Mutations in a minibinder directed at DNA polymerase III subunit chi

A tryptophan on a helix, next to a loop bearing a phenylalanine and two prolines, marked the site on the target, DNA polymerase III subunit chi from Chlamydiia. An 80-residue minibinder faced this site with two helices. All structures and binding effects described here were predicted by computation, and none was measured.

Target sequence: MQKPNIIFIPVFSNQQKLGSICHYIQHHFEVGDNVLVVAPNEQATRYIDELLWKFSPESFLPHIASNTPSSEKVVITSVAQNLNQALVLINLCAEVSPIAEHFNVVYELYDQTHPEKLAQSQRRQQIYTSKQFTIVHSAALK

Starting binder sequence: SLEEELEIVFKLFMKKLKKFFDYMEKEAEEIIENAGKVSEEEFEQEMEHLQKLFVKYFGTIVKYYFEGVEEVIEEYLENQ

The predicted pose of the binder on its target:
């Protein structure tokens, strides 16, 4: 049984949170990885979809918001299903993804923008620890 | 100045377009390289899908360019 590396991204502001999400999606797209982004609901999916078009005004980051299978390299979805054969998961949900075990890398927000968000992040980290996943905290974005 | 800000928006738009065209060219080349390994029906479906993505992505890029232009003009008029 192969377990993913869990990477917690420290974020201290909403601007840093949004910038971090976009940064890691762009990075993996540029190195040729398929990326699955799972958001908590369709409103969040639409927000991320629009954010990715606007955040990098000089770069092209092809992506699609979809709840059905897609051949696109970057898919934003609100369902816990690997729709694009990705090995990279970005989890934007409050809870650990039920499909996390099927990825090589899982990105989690270590969200320090609000006490409730921090508590949620700590619970996710505790669950990964109890399941003996490898956990790494990344550097804060520059 | 208004002219300088509009020029920045246009230059960023042109850079994004170049990357978009490069991406579409790369995707088309991959479909063509695999043409002998898939059925003719699969090849046609992949090409049709790529054409739909081209229209969708191109339209979206142009939409956000005009939104950027509108924002620059509105800020200029607001400061007059």
């Amino acid at each position: 049984m192969q377990k993913p590396n869990i990477i917690f991204i420290p974020v201290f502001s909403n601007q840093q949170k949004l910038g971090s999400i976009c940064h890691y999606i762009q990075h993996h797209f540029e190195v040729g990885d398929n990326v699955l982004v799972v958001a908590p609901n369709e409103q969040a999916t639409r927000y991320i979809d629009e954010l990715l078009w606007k955040f990098s005004p000089e770069s092209f980051l092809p992506h699609i918001a979809s709840n059905t299978p897609s051949s696109e390299k970057v898919v934003i979805t609100s369902v816990a299903q690997n729709l694009n054969q990705a090995l990279v998961l970005i989890n934007l949900c409050a809870e650990v993804s039920p499909i996390a075990e099927h990825f090589n890398v899982v990105y989690e927000l270590y969200d320090q923008t609000h006490p409730e968000k921090l508590a949620q992040s700590q619970r996710r980290q505790q669950i990964y620890t109890s399941k003996q996943f490898t956990i790494v905290h990344s550097a804060a974005l520059k | 100045s208004l002219e300088e800000e509009l020029e920045i928006v246009f230059k960023l738009f042109m850079k994004k377009l170049k990357k978009f065209f490069d991406y579409m060219e790369k995707e088309a080349e991959e479909i063509i390289e695999n043409a002998g390994k898939v059925s003719e029906e699969e090849f046609e479906q992949e090409m049709e899908h790529l054409q739909k993505l081209f229209v969708k992505y191109f339209g979206t890029i142009v939409k956000y360019y005009f939104e950027g232009v509108e924002e620059v003009i509105e800020e200029y008029l607001e400061n007059q």

The first candidate changed binder lysine 16 to leucine, which seemed in the model to strongly disfavor complex formation relative to the starting design. From helix 1, Lys16 had lain along the target loop from Pro57 to Phe60 and hydrogen-bonded to the backbone of target Trp53, Ser56 and Ser59. Leucine has no amino group to offer backbone carbonyls, which may explain why no reliable binding position emerged.

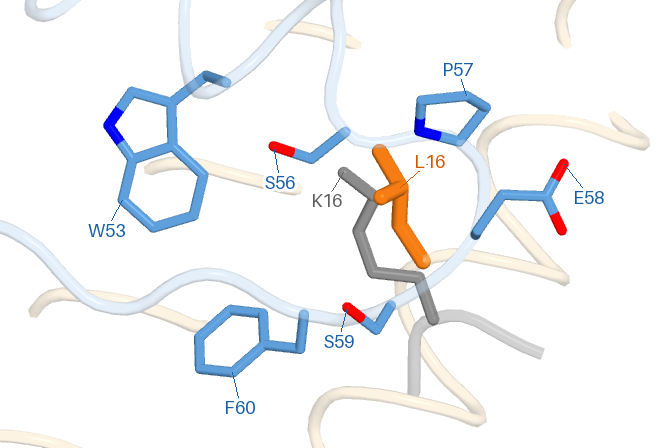
Lysine 16 to leucine, with the old side chain in gray, the new one in orange, and target Trp53 and Ser56 through Phe60 in blue. Throughout, dashed lines are the polar contacts of just the one model drawn; the text counts only contacts that most of the models share.

With leucine 12 to asparagine, tyrosine 57 to tryptophan, threonine 60 to glutamate and phenylalanine 66 to leucine, the binder was expected to bind more tightly, and it became the running best. On helix 2, Trp57 kept the tyrosine's contacts with target Trp53, Phe60 and Pro62. It rested against target Glu72 instead of hydrogen-bonding to it, and bonded to the backbone of target His63. Binder Asn12 and Glu60 kept their predecessors' partners, Leu66 stayed off the interface, and Ile61 newly reached target Trp53. The larger ring plausibly helped, although no mutation was tested separately.

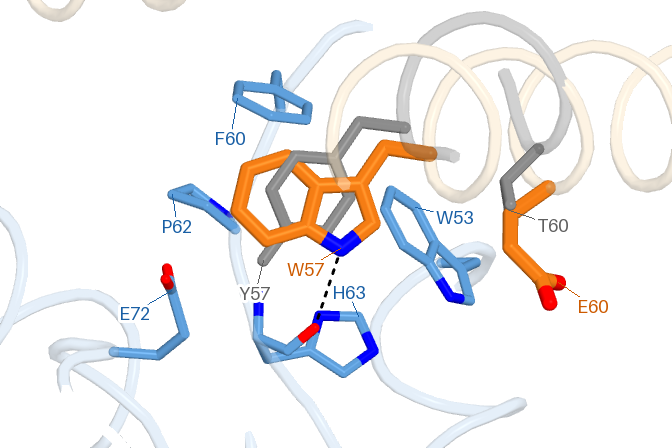
Tyrosine 57 to tryptophan and threonine 60 to glutamate, with target Trp53, Phe60, Pro62, His63 and Glu72.

Changing histidine 49 to tyrosine gave a large loss in predicted affinity. The histidine, on helix 2, had only grazed target Ser71 and Glu72, whereas tyrosine leaned on Ser71 and hydrogen-bonded to it. However, binder Trp57 lost its bond to target His63, and binder Asn12 left target Glu58, suggesting that the local gain came at a cost elsewhere.

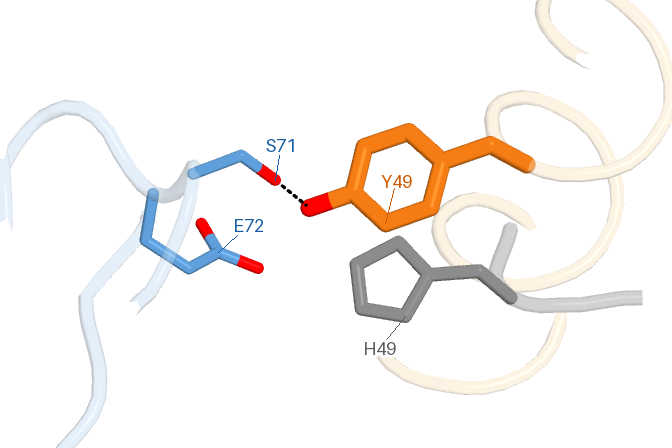
Histidine 49 to tyrosine, with target Ser71 and Glu72.

The binder bearing phenylalanine 20 to leucine, leucine 53 to arginine, isoleucine 61 to threonine and glutamate 67 to proline was predicted to engage the target less tightly than the running best. Arg53 formed a salt bridge with target Glu72, and Leu20 still touched target Phe60. Thr61 gave up the isoleucine's contacts with target Trp53 and Phe60, and binder Trp57 lost its backbone bond. Reduced nonpolar packing or a proline within helix 2 may have outweighed the new charge pair.

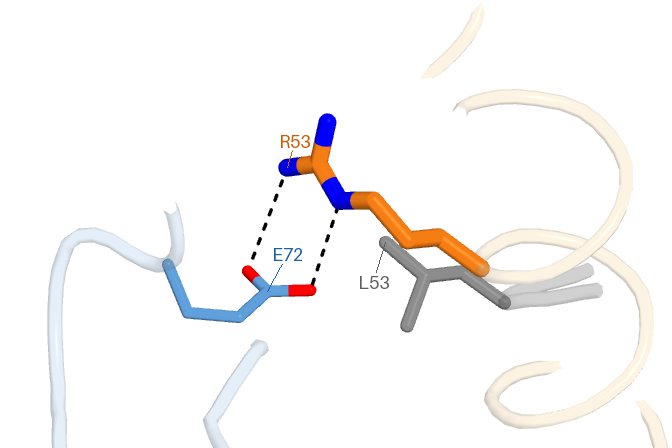
Leucine 53 to arginine, with target Glu72.

Phenylalanine 13 to leucine and lysine 16 to valine were evaluated together, and the prediction was strongly unfavorable. Val16 still met the target loop but made none of the lysine's backbone hydrogen bonds, and Leu13 lost a marginal contact with target Pro57. Given the earlier result with leucine at position 16, removing the lysine was the likelier cause.

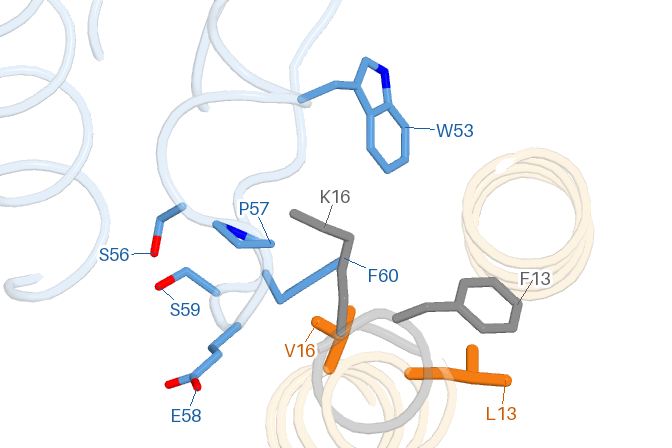
Lysine 16 to valine and phenylalanine 13 to leucine, with target Trp53 and Ser56 through Phe60.

Taken alone, glutamate 60 to arginine was predicted to weaken binding greatly. Both side chains lay against target Trp53, but with arginine, binder Lys16 lost its bond to the Trp53 backbone, and binder Trp57 lost its bond to target His63 and its contact with target Glu72. A long, positive side chain near the site occupied by Lys16 may have unsettled both residues.

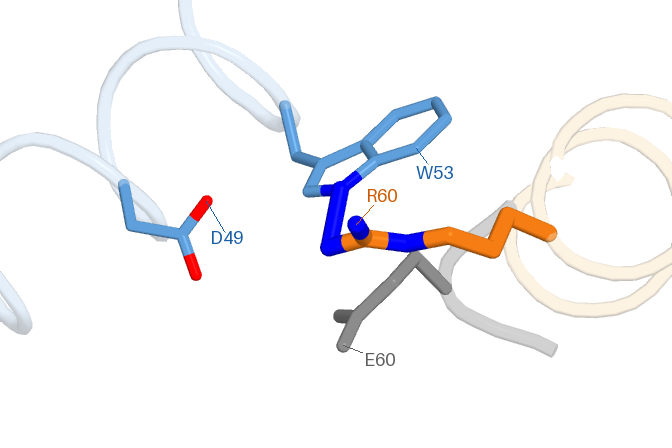
Glutamate 60 to arginine, with target Asp49 and Trp53.

Relative to the running best, tyrosine 64 to methionine seemed to disfavor the modelled complex. From helix 2, the tyrosine had covered target Trp53, Lys54 and Pro57, while methionine missed the proline. Target Trp53 also lost its hydrogen bond from binder Lys16 and its contact with binder Ile61. A broad, rigid ring probably supported this patch better than a flexible chain.

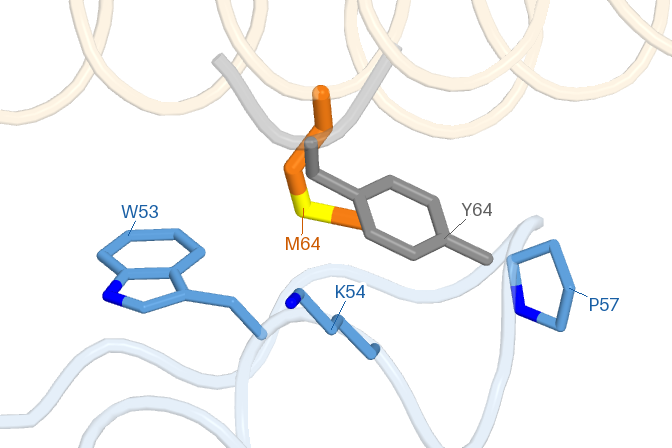
Tyrosine 64 to methionine, with target Trp53, Lys54 and Pro57.

With lysine 15 to aspartate, lysine 16 to phenylalanine, tyrosine 23 to phenylalanine and glutamate 60 to leucine, the binder was expected to bind far less tightly. It could not be placed on the target with confidence. Losing Lys16 may have been enough, but Asp15 also put a negative charge where lysine had paired with target Glu58.

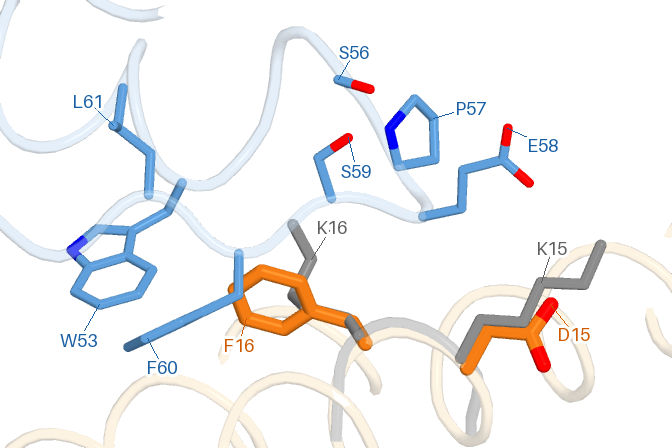
Lysine 16 to phenylalanine and lysine 15 to aspartate, laid onto the earlier design's pose, with target Trp53 and Ser56 through Leu61.

The candidate combining lysine 16 to glutamate with tyrosine 23 to arginine showed a large loss in computed affinity. No dependable complex was obtained. Glutamate cannot donate hydrogen bonds to backbone carbonyls as lysine does, and arginine was probably a poor substitute for a ring lying on target Phe60 and Pro62.

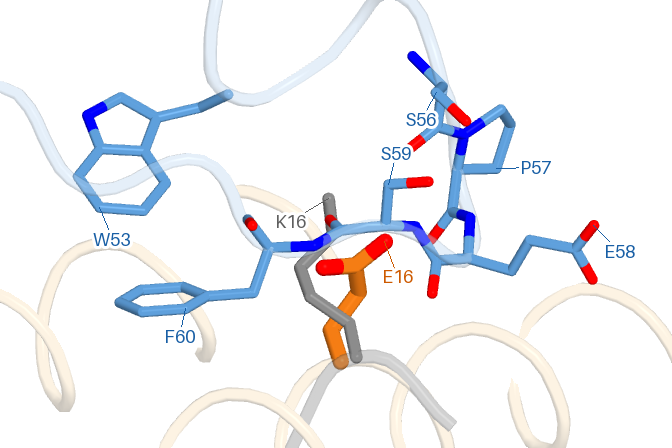
Lysine 16 to glutamate, with target Trp53 and Ser56 through Phe60.

The binder bearing lysine 15 to tyrosine was predicted to hold the target less tightly than the running best. At this helix 1 position, tyrosine still touched target Glu58 but could not keep the salt bridge, and binder Asn12 lost contact with the same glutamate. The charge apparently supplied something that packing alone did not.

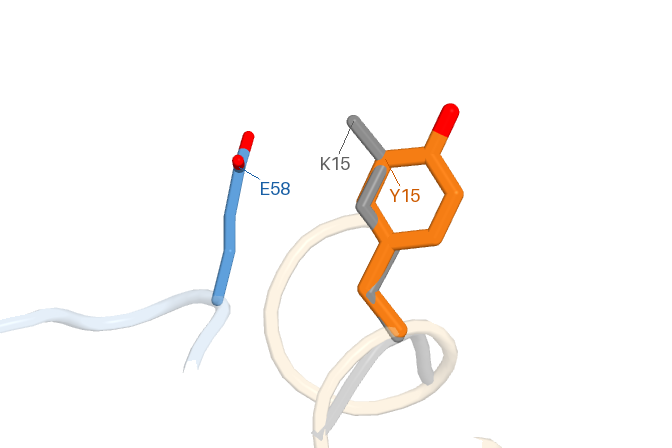
Lysine 15 to tyrosine, with target Glu58.

Phenylalanine 20 to tyrosine, on helix 1, was assessed next, and the predicted effect was unfavorable. Either ring sat against target Phe60, and binder His49 even gained a hydrogen bond to target Ser71, so the contacts did not explain the decline. One possibility was the cost of burying a hydroxyl in nonpolar surroundings.

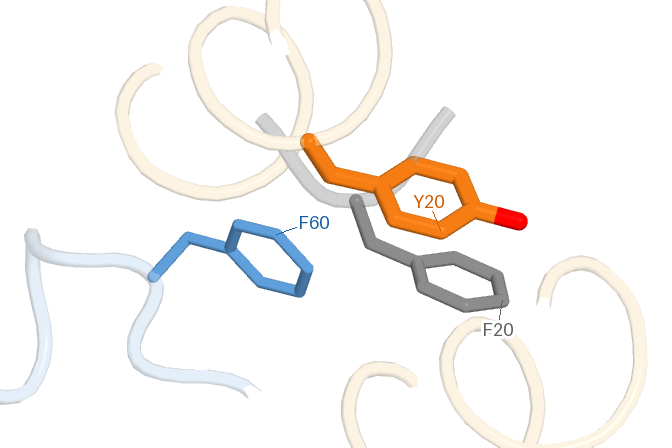
Phenylalanine 20 to tyrosine, with target Phe60.

On its own, tryptophan 57 to valine was expected to loosen binding. Valine reached only target Trp53, giving up target Phe60, Pro62 and Glu72 along with the His63 backbone bond. Binder Ile61 also slipped off Trp53. A small branched side chain seemed unable to span the surface that the indole had covered.

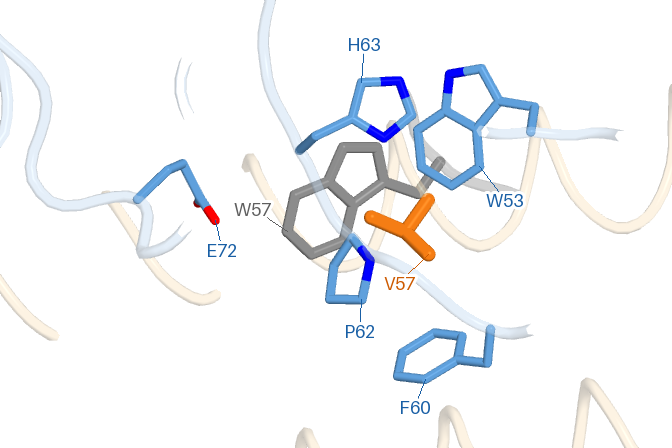
Tryptophan 57 to valine, with target Trp53, Phe60, Pro62, His63 and Glu72.

Together, asparagine 12 to isoleucine, lysine 16 to threonine, lysine 19 to threonine and tyrosine 23 to valine seemed in the model to strongly disfavor complex formation. The binder found no well-defined position. These mutations replaced much of the contact face of helix 1, including Lys19, which had bonded to the backbone of target Glu58. Their effects could not be separated, although the outcome matched every other replacement of Lys16.

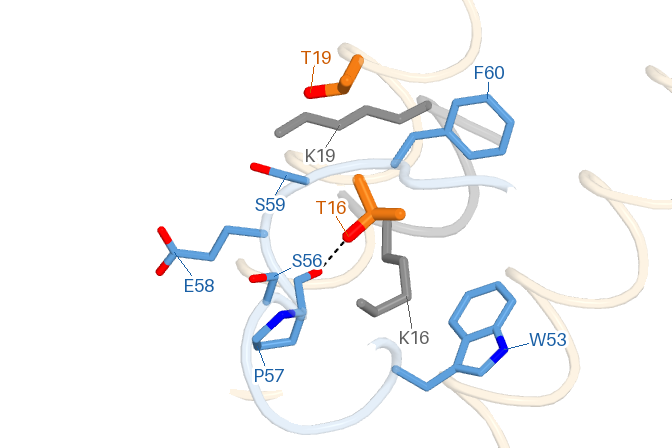
Lysine 16 to threonine and lysine 19 to threonine, with target Trp53 and Ser56 through Phe60.

With tyrosine 23 to asparagine, the binder was expected to bind much less tightly. This mutation alone left no trustworthy arrangement of the two proteins. The tyrosine had rested on target Phe60 and Pro62, a nonpolar surface that a short, polar amide would probably cover poorly.

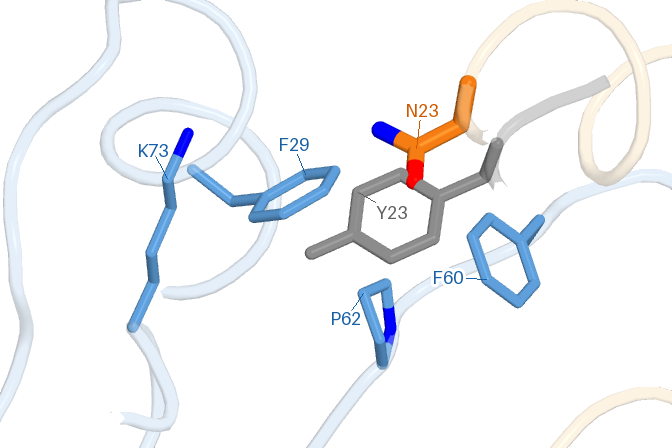
Tyrosine 23 to asparagine, with target Phe29, Phe60, Pro62 and Lys73.

Changing glycine 68 to aspartate gave a gain in predicted affinity, and this candidate became the running best. Neither residue made lasting contact with the target, and binder Lys16 lost its bond to the backbone of target Ser59, so the contacts offered no explanation. Replacing a flexible glycine may have steadied helix 2.

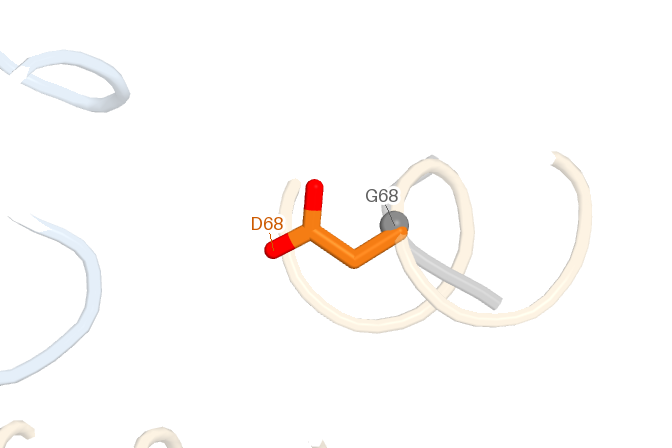
Glycine 68 to aspartate, with no target residue near enough to be drawn.

The binder bearing asparagine 12 to histidine, aspartate 22 to asparagine, tryptophan 57 to phenylalanine and glutamate 60 to lysine was predicted to engage the target less tightly than the new running best. Phe57 retained target Trp53, Phe60 and Pro62 but lost Glu72 and, lacking the indole nitrogen, the His63 backbone bond. Binder His12 and Lys60 kept the existing contacts, and Asn22 lay off the interface. Either the smaller ring or another positive charge at position 60 could have been responsible.

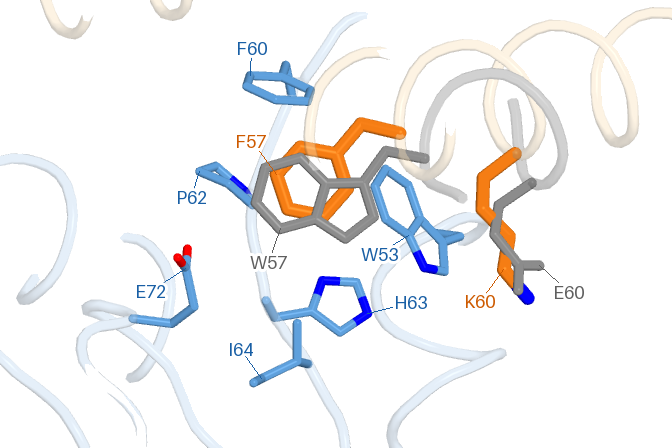
Tryptophan 57 to phenylalanine and glutamate 60 to lysine, with target Trp53, Phe60, Pro62, His63, Ile64 and Glu72.

Histidine 49 to tyrosine and lysine 56 to glutamine were evaluated together; the prediction was favorable, and both were kept. Tyr49 hydrogen-bonded to target Glu72, as the histidine did in the running best, and binder position 56 made no stable target contact before or after. The contacts therefore did not account for the gain. Because Tyr49 alone had fared much worse earlier, its effect may have depended on Gln56 or Asp68, or the benefit may have come from Gln56.

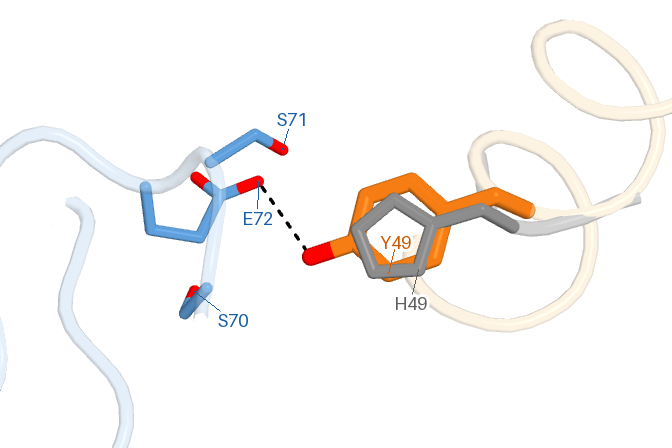
Histidine 49 to tyrosine, with target Ser70, Ser71 and Glu72.

This last candidate was the best overall, with a confidently modelled interface and far better predicted binding than the starting design. It carried the new residues Asn12, Tyr49, Gln56, Trp57, Glu60, Leu66 and Asp68.

Final binder sequence: SLEEELEIVFKNFMKKLKKFFDYMEKEAEEIIENAGKVSEEEFEQEMEYLQKLFVQWFGEIVKYYLEDVEEVIEEYLENQ

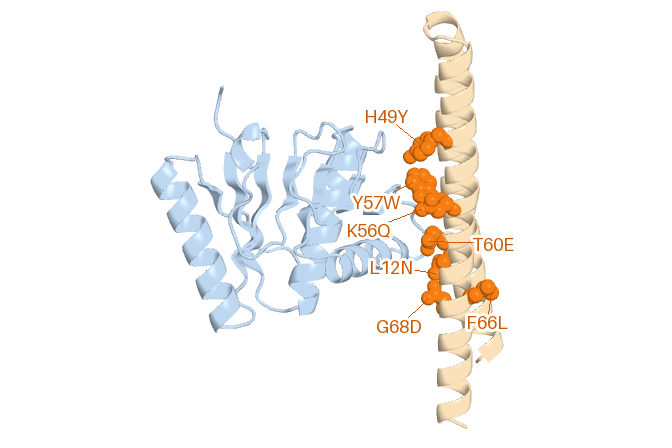
The final complex, with the target in pale blue, the binder in pale orange, and side chains that differ from the start as orange spheres.

On binder helix 1, the predictions favored lysine at position 16 to bond with the target backbone, a positive charge at 15 opposite target Glu58, phenylalanine at 20 against target Phe60, and tyrosine at 23 across target Phe60 and Pro62. On helix 2, they favored tryptophan at 57, which combined broad packing with a bond to the backbone of target His63, and binder Glu60, Ile61 and Tyr64 gathered around target Trp53. Away from the interface, aspartate was preferred to glycine at 68. The predictions argued against replacing Lys16, removing the charge at 15, shrinking or removing the rings at 23, 57 and 64, adding a hydroxyl at 20, or placing a positive charge at 60. New contacts at the edge of the site were not favored when central ones were lost along the way.